Mutations in a minibinder designed against an Actinomycetes exonuclease domain-containing protein

Target, possibly one domain of the full protein: MTARWWEGPLLAVDLETTGKDPETARIVTAACIAVGPSGVLSRQTWLADPGVEIPAEATAVHGVSTEQARADGAPAYEVVRQIAEEIETAWADPAIPVVAMNAAYDLTIIQRELVRHSFEPLQIGPVLDPMVIDRAIDKWRKGSRKLEALATHYGVRLDGAHSA

Starting binder, 83 residues: MSEGDGEDDEEEILIKLIRKMLDRVDDKEMEEVIYDTYIEYRRFIRDDDDDDDDDDDREEVREIGRKMLRRLREQDEELEEER

Modelled complex:
């Protein structure tokens, strides 16, 4: 079969954070899901103690309070290092694209966190962002570019999908 | 009682979505897809620049995107060539 490369391995990355400003936001939760041609290869999730207060509006989005993160979260430097290792492994030879909604935002947060914890920044490899792709397919589409709306628009089944 | 295999999490939906979307992107648009994502990232990391040299940055980023895309296509072709 002449495989289209996007049917091969991909690494999905998702972050929840303390806020909207990528210069100051800290990671609260993360997920990395490696997928191959035959399905999910691995799934990793993290809960971090960001070391700062999580504003109520952020908790309203992702459900993690400052108290929960302090009680149950791993040290931020460990979580950031492990996320970076997953992404670095994906971008090694052969390169596996990283997939994220609003990827520039997530990557910038990771880079700032790496520097904050005195780690080397990532060397950026291939990245795919559904928001960018939808804009390229139909710049003037009026619908939402949030995950659920895009999935519906492109005919992807949503049963069981939720931010839980 | 939960069956467990009937639920997709957000990341699995994201993967399915990407694959469906890229089936609709033609070869010329594929370059733009990778390039635009990377240019957005570069804007975040360069937040305060004095640059009237945005044209040079965009061409550099476009070349990086072309290299990434070429590499992905070559990897795919190598796998097909082996079998």
């Amino acid at each position: 079969m002449t495989a289209r490369w996007w049917e091969g391995p991909l690494l999905a990355v998702d972050l929840e954070t303390t806020g909207k400003d990528p210069e100051t936001a800290r990671i609260v939760t993360a997920a990395c899901i490696a997928v191959g041609p035959s399905g999910v290869l691995s799934r990793q999730t993290w809960l971090a103690d960001p070391g700062v207060e999580i504003p109520a509006e952020a908790t309203a989005v992702h459900g993690v309070s400052t108290e929960q993160a302090r009680a149950d979260g791993a040290p931020a430097y460990e979580v950031v290092r492990q996320i970076a290792e997953e992404i670095e492994t994906a971008w090694a030879d052969p390169a596996i694209p990283v997939v994220a909604m609003n990827a520039a935002y997530d990557l910038t947060i990771i880079q700032r966190e790496l520097v904050r914890h005195s780690f080397e920044p990532l060397q950026i490899g291939p990245v795919l962002d559904p928001m960018v792709i939808d804009r390229a397919i139909d710049k003037w589409r009026k619908g939402s570019r949030k995950l659920e709306a895009l999935a519906t628009h492109y005919g992807v089944r949503l049963d069981g999908a939720h931010s839980a | 009682m939960s069956e467990g295999d009937g639920e997709d999490d957000e990341e699995e939906i994201l993967i399915k979505l990407i694959r469906k979307m890229l089936d609709r992107v033609d070869d010329k648009e594929m370059e733009e897809v990778i390039y635009d994502t990377y240019i957005e990232y570069r804007r975040f990391i360069r937040d305060d620049d004095d640059d009237d040299d945005d044209d040079d940055d965009r061409e550099e980023v476009r070349e990086i995107g072309r290299k990434m895309l070429r590499r992905l296509r070559e990897q795919d072709e190598e796998l097909e060539e082996e079998r």

The site includes a nonpolar stretch of the target formed by V99, M101, L128, P130, I133 and L147, along with W5, W6 and the loop from I124 to V127. The binder lays helix 1 along this stretch, while helix 2, the following loop and helix 3 meet neighboring surfaces. Every structure and effect reported here comes from computation rather than measurement.

Each candidate is made from and compared with the baseline, the best design so far. Mutations always refer to the binder.

1. Q: What is the effect of L14A and I18K in helix 1, with E40K in the loop after helix 2? A: The candidate is computed to be strongly unfavorable and has no reliable pose. In the baseline, binder L14 and I18 both rest on target V99 and P130, while binder E40 pairs with target R135. Shrinking one nonpolar side chain, charging another and reversing that pairing could each contribute.

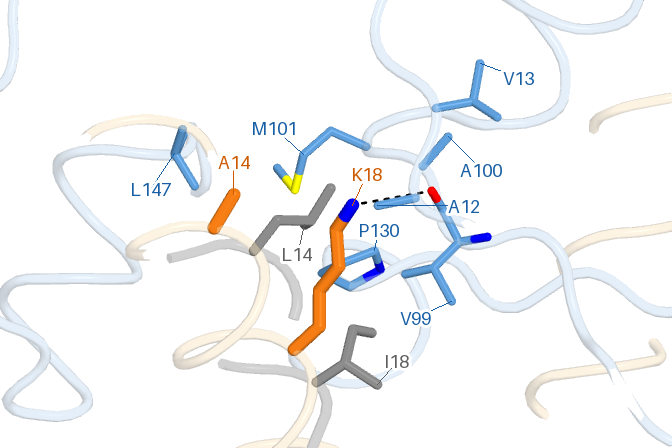
L14A and I18K near target V99, M101, P130 and L147, with old side chains gray, new ones orange and target residues blue. Here and below, any dashes link polar atoms that lie close in one sampled model; only those that persist from model to model count as bonds in the text.

2. Q: How do E10Q in helix 1 and D76S in helix 3 fare? A: They are computed to be about neutral, so the baseline stays. Binder Q10 still touches target L147 without placing a negative charge beside target D14, and binder S76 keeps the contact with target W5. Neither acidic group appears essential, and relieving the repulsion brings no evident gain.

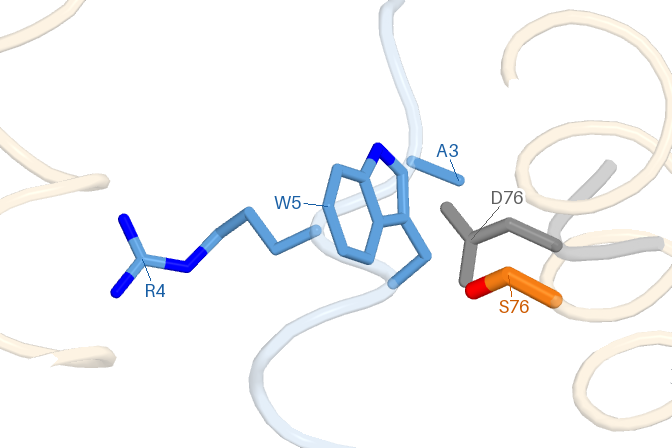
D76S beside target A3, R4 and W5.

3. Q: What follows from M21F in helix 1 and M30W in helix 2? A: The pair is predicted to destabilize the complex greatly, leaving its arrangement uncertain. In the baseline, binder M21 fits among target P130, I133, D134 and Y154, and binder M30 lies against target W5 and W6. Rigid aromatic rings may not fit where flexible methionines do, though either mutation could be responsible.

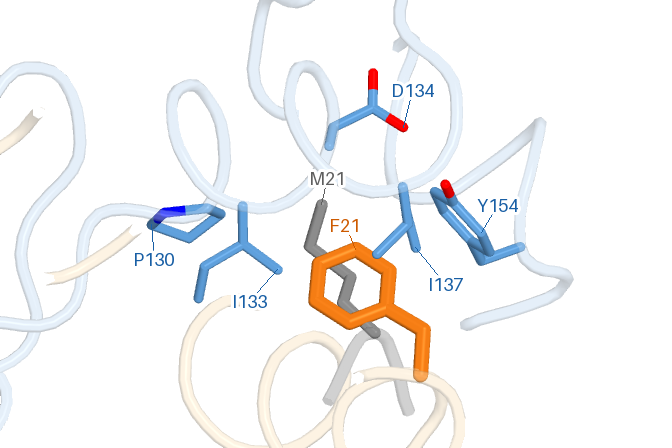
M21F among target P130, I133, D134 and Y154.

4. Q: What happens with M68I and L72K, both in helix 3? A: The result is computed to be highly unfavorable, with no dependable binding geometry. Binder M68 normally covers target G125 and P126, and binder L72 meets target W5, P97 and P126. Lysine brings a charge to these nonpolar rings, a plausible cost, while the branching of isoleucine may also disturb the fit.

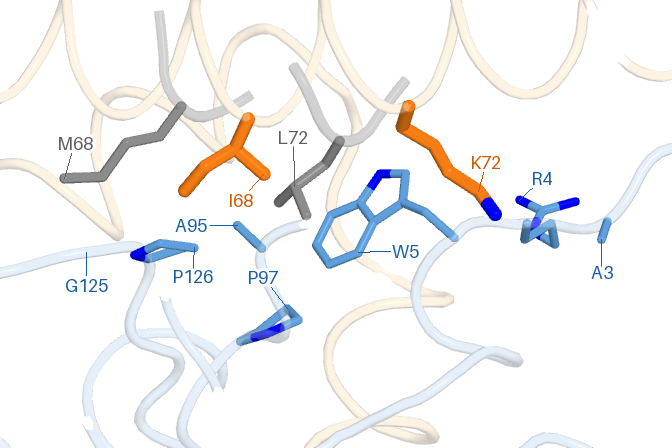
M68I and L72K laid onto the earlier design's pose, near target W5, P97, G125 and P126.

5. Q: What do L14M in helix 1 and Q75F in helix 3 do? A: They are predicted to destabilize the complex. Binder M14 reaches the same target residues as leucine, so its contacts reveal no penalty. Binder F75 moves from target P94 to P9 and cannot make glutamine's hydrogen bond to the backbone of target A95, which may explain the decline.

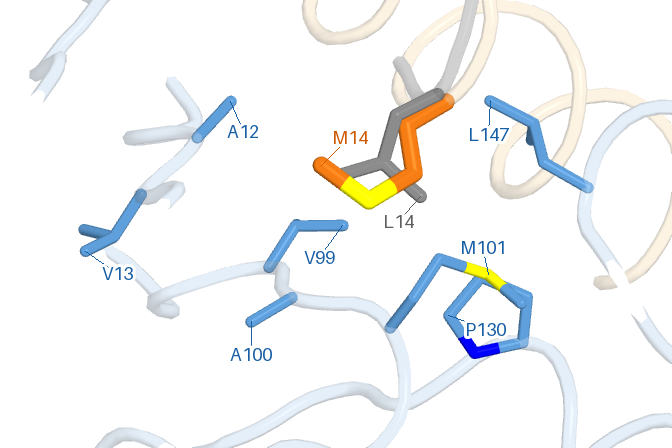
L14M near target V99, A100, M101, P130 and L147.

6. Q: How does a candidate with K16R, E40R and Q75E compare? A: This combination is computed to be unfavorable. In helix 1, binder R16 gains a hydrogen bond to the backbone of target R157. However, binder R40 faces target R135 with a like charge where there was a salt bridge, and binder E75 loses the bond to target A95 and only grazes P94. These costs seem to outweigh the gain.

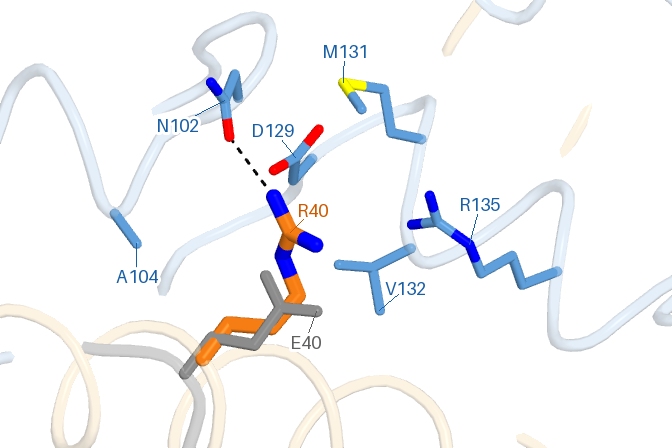
E40R near target D129, V132 and R135.

7. Q: What comes of L14I, L22F and D23S, all in helix 1? A: A large destabilization of the complex is predicted. Binder I14 no longer reaches target A100, while binder F22 keeps leucine's partners, target W5, W6, L128 and I133. Binder S23 gives up a salt bridge to target R4 and a hydrogen bond to W6. Altered packing and lost polar bonds may both matter.

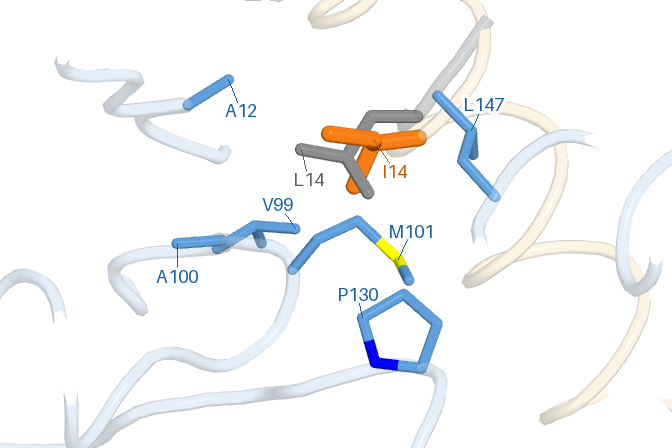
L14I near target V99, A100, M101, P130 and L147.

8. Q: What is the effect of E7H and D9Y in helix 1, with V33M in helix 2? A: Together they are computed to be unfavorable. Binder H7 forms hydrogen bonds to target D14 and T29, and binder M33 extends from target I133 to A136. Binder Y9 trades a salt bridge with target R43 for contact with L158 and A161, and binder L22 loses touch with target I133. The new contacts apparently fail to compensate.

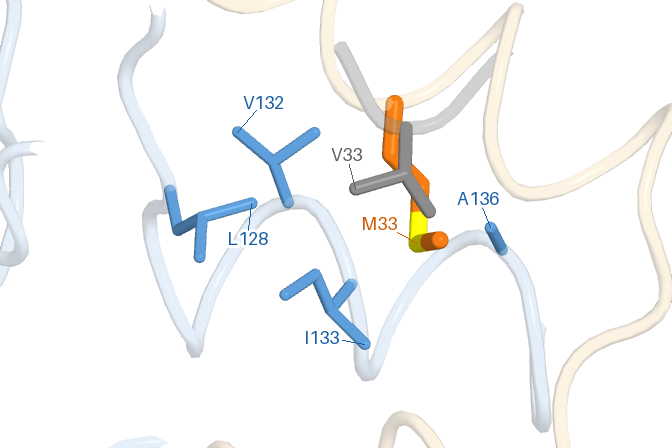
V33M near target V132, I133 and A136.

9. Q: How do D23L in helix 1 and D47A in the loop fare? A: The model predicts that they destabilize the complex. Both remove like-charge encounters, with target E7 and E23 respectively. Yet binder L23 merely brushes target W6 and cannot pair with R4, and binder Q75 loses its bond to target A95. As in candidate 7, the polar bonds of binder D23 may be worth more than the repulsion costs.

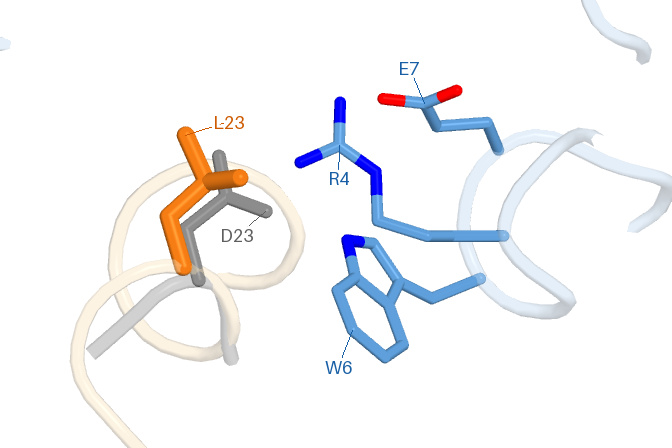
D23L beside target R4, W6 and E7.

10. Q: What happens when T37A in helix 2 accompanies Q75E? A: The candidate is computed to be unfavorable. Binder A37 touches target V132 instead of V127. Binder E75 stays against target P94 but loses the hydrogen bond to A95, plausibly because a carboxylate cannot donate to a backbone carbonyl as glutamine's amide can. The share due to T37A is unresolved.

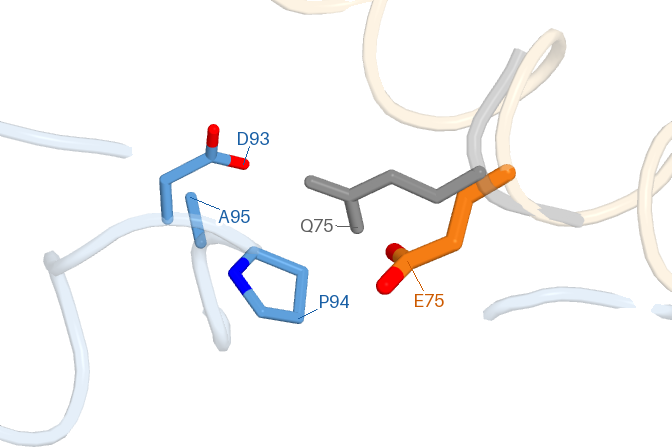
Q75E beside target D93, P94 and A95.

11. Q: What do I15M, R19Y and M21Y do in helix 1? A: They are predicted to destabilize the complex severely, and no trustworthy pose emerges. In the baseline, binder I15 nestles against target L10, A12, V35 and V99. Binder R19 bonds to the backbone of target W6, E7, G8 and G36, a network tyrosine is unlikely to reproduce. An aromatic ring at binder position 21 may again cause crowding.

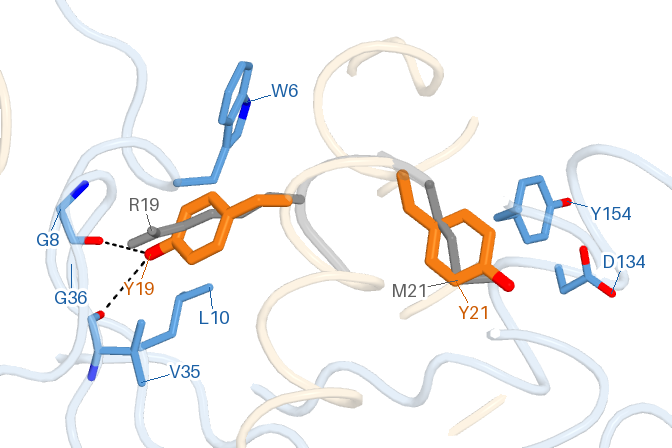
R19Y and M21Y near target W6, G8, G36, D134 and Y154.

12. Q: What follows from Y41L in the loop and L69Y in helix 3? A: The pair is predicted to stabilize the complex, and this candidate becomes the baseline. Binder L41 keeps target A104 and L107, leaves Q111 and I124, and reaches V127. Binder Y69 still lies on target W5. Nearby, binder Y38 gains hydrogen bonds to the backbone of target G125 and V127, and binder R43 pairs with target E23. This rearrangement may account for the gain, even though binder M30 leaves the target's tryptophans and binder E40 loses its salt bridge.

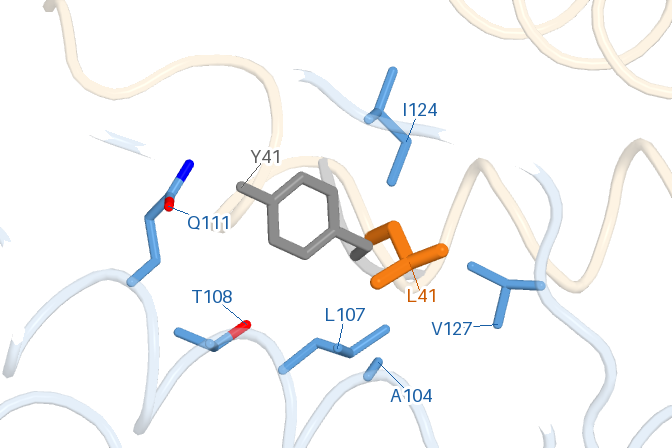
Y41L near target A104, L107, Q111, I124 and V127.

13. Q: How does the baseline respond to M21L, E40P and, in helix 3, E80V? A: The set is computed to be favorable, and all three mutations are carried forward. Binder L21 keeps methionine's partners without aromatic bulk. Binder P40 rests on target A104, removes a negative charge near target D129 and may stiffen the loop. Binder V80 makes no lasting contact. Binder I18 also reaches target I133, and binder E32 pairs with target K139, but no single mutation can be credited.

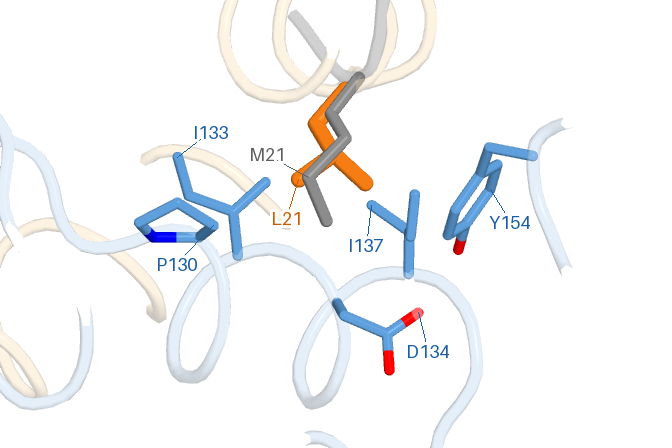
M21L among target P130, I133, D134 and Y154.

14. Q: What is the effect of S2E near the N terminus, D8T in helix 1 and I45L in the loop? A: The computed effect is essentially neutral, and the baseline is retained. Binder E2 has no steady partner, and binder L45 touches target I124 as isoleucine does. Binder T8 loses a salt bridge to target R43, but binder D9 takes it over, which may offset the loss.

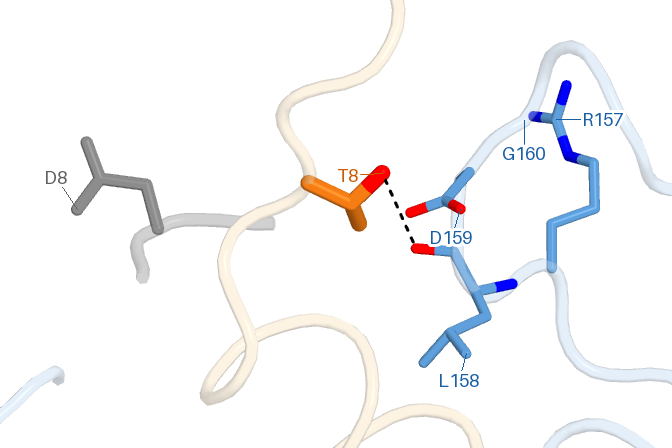
D8T near target R157, L158 and D159, with the old binder laid onto the new pose.

15. Q: What comes of G6Q in helix 1, with L72F and Q75V in helix 3? A: These mutations are predicted to destabilize the complex. Binder Q6 makes no steady contact. Binder F72 keeps target W5, P97 and P126 but loses A95, and binder V75 lets go of both P94 and A95. Binder D23 also loses its bonds to target R4 and W6, suggesting a looser hold on this side of the site.

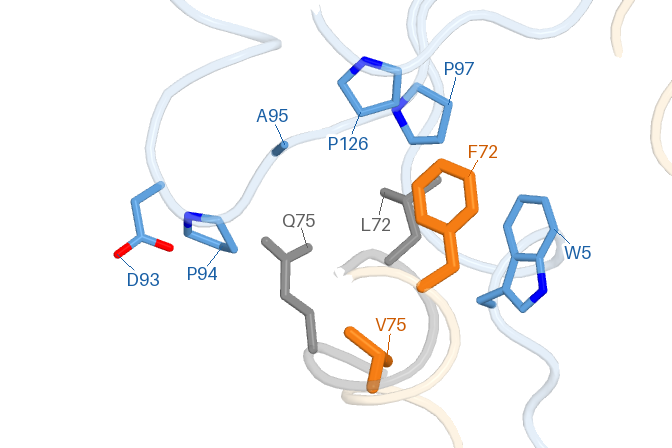
L72F and Q75V near target W5, P94, A95, P97 and P126.

16. Q: How do S2E and I45L fare with R83Q at the C terminus? A: The complex is predicted to be about as stable as before, so the baseline stands. Neither terminal position engages the target consistently, and binder L45 again preserves the contact with target I124, consistent with a tolerant position.

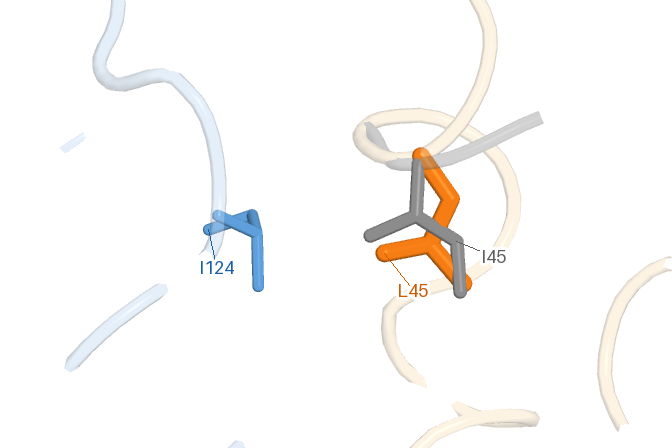
I45L beside target I124.

The best design overall is candidate 13, which carries M21L, E40P, Y41L, L69Y and E80V and is computed to be far more favorable than the start, with a confidently predicted interface.

Final binder: MSEGDGEDDEEEILIKLIRKLLDRVDDKEMEEVIYDTYIPLRRFIRDDDDDDDDDDDREEVREIGRKMYRRLREQDEELVEER

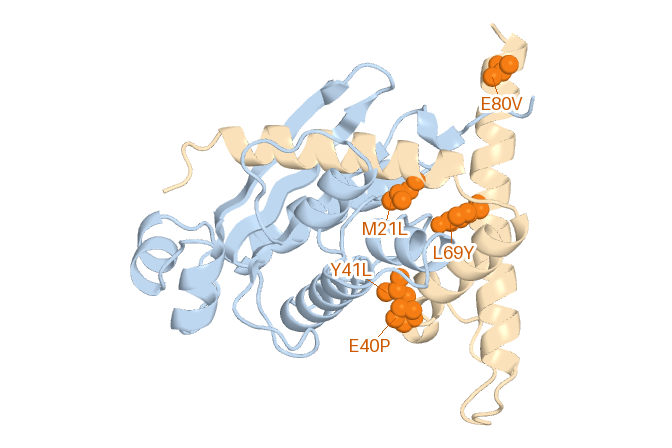
The whole final complex, with the target pale blue, the binder pale orange and side chains that differ from the start as orange spheres.

For this target, the predictions favor an aliphatic face on helix 1. Binder L14, I15, L17, I18, L21 and L22 cover the surface around target V99, L128, P130 and I133. Polar groups appear to secure the edges: binder R19 bonds to the target backbone from W6 to G8, binder D23 to target R4 and W6, and binder Q75 to the backbone of target A95. The favored design also has compact, nonpolar P40 and L41 against target A104, Y38 bonded to the target backbone at G125 and V127, and Y69 and L72 against target W5.

The predictions disfavor candidates with aromatic rings at binder position 21, lysine at 18 or 72, positive charge at 40, or replacements for L14, D23 or Q75. Because mutations are always tested in groups, these preferences remain inferences. The binder's termini and positions 10, 45 and 76 appear to tolerate the substitutions tried.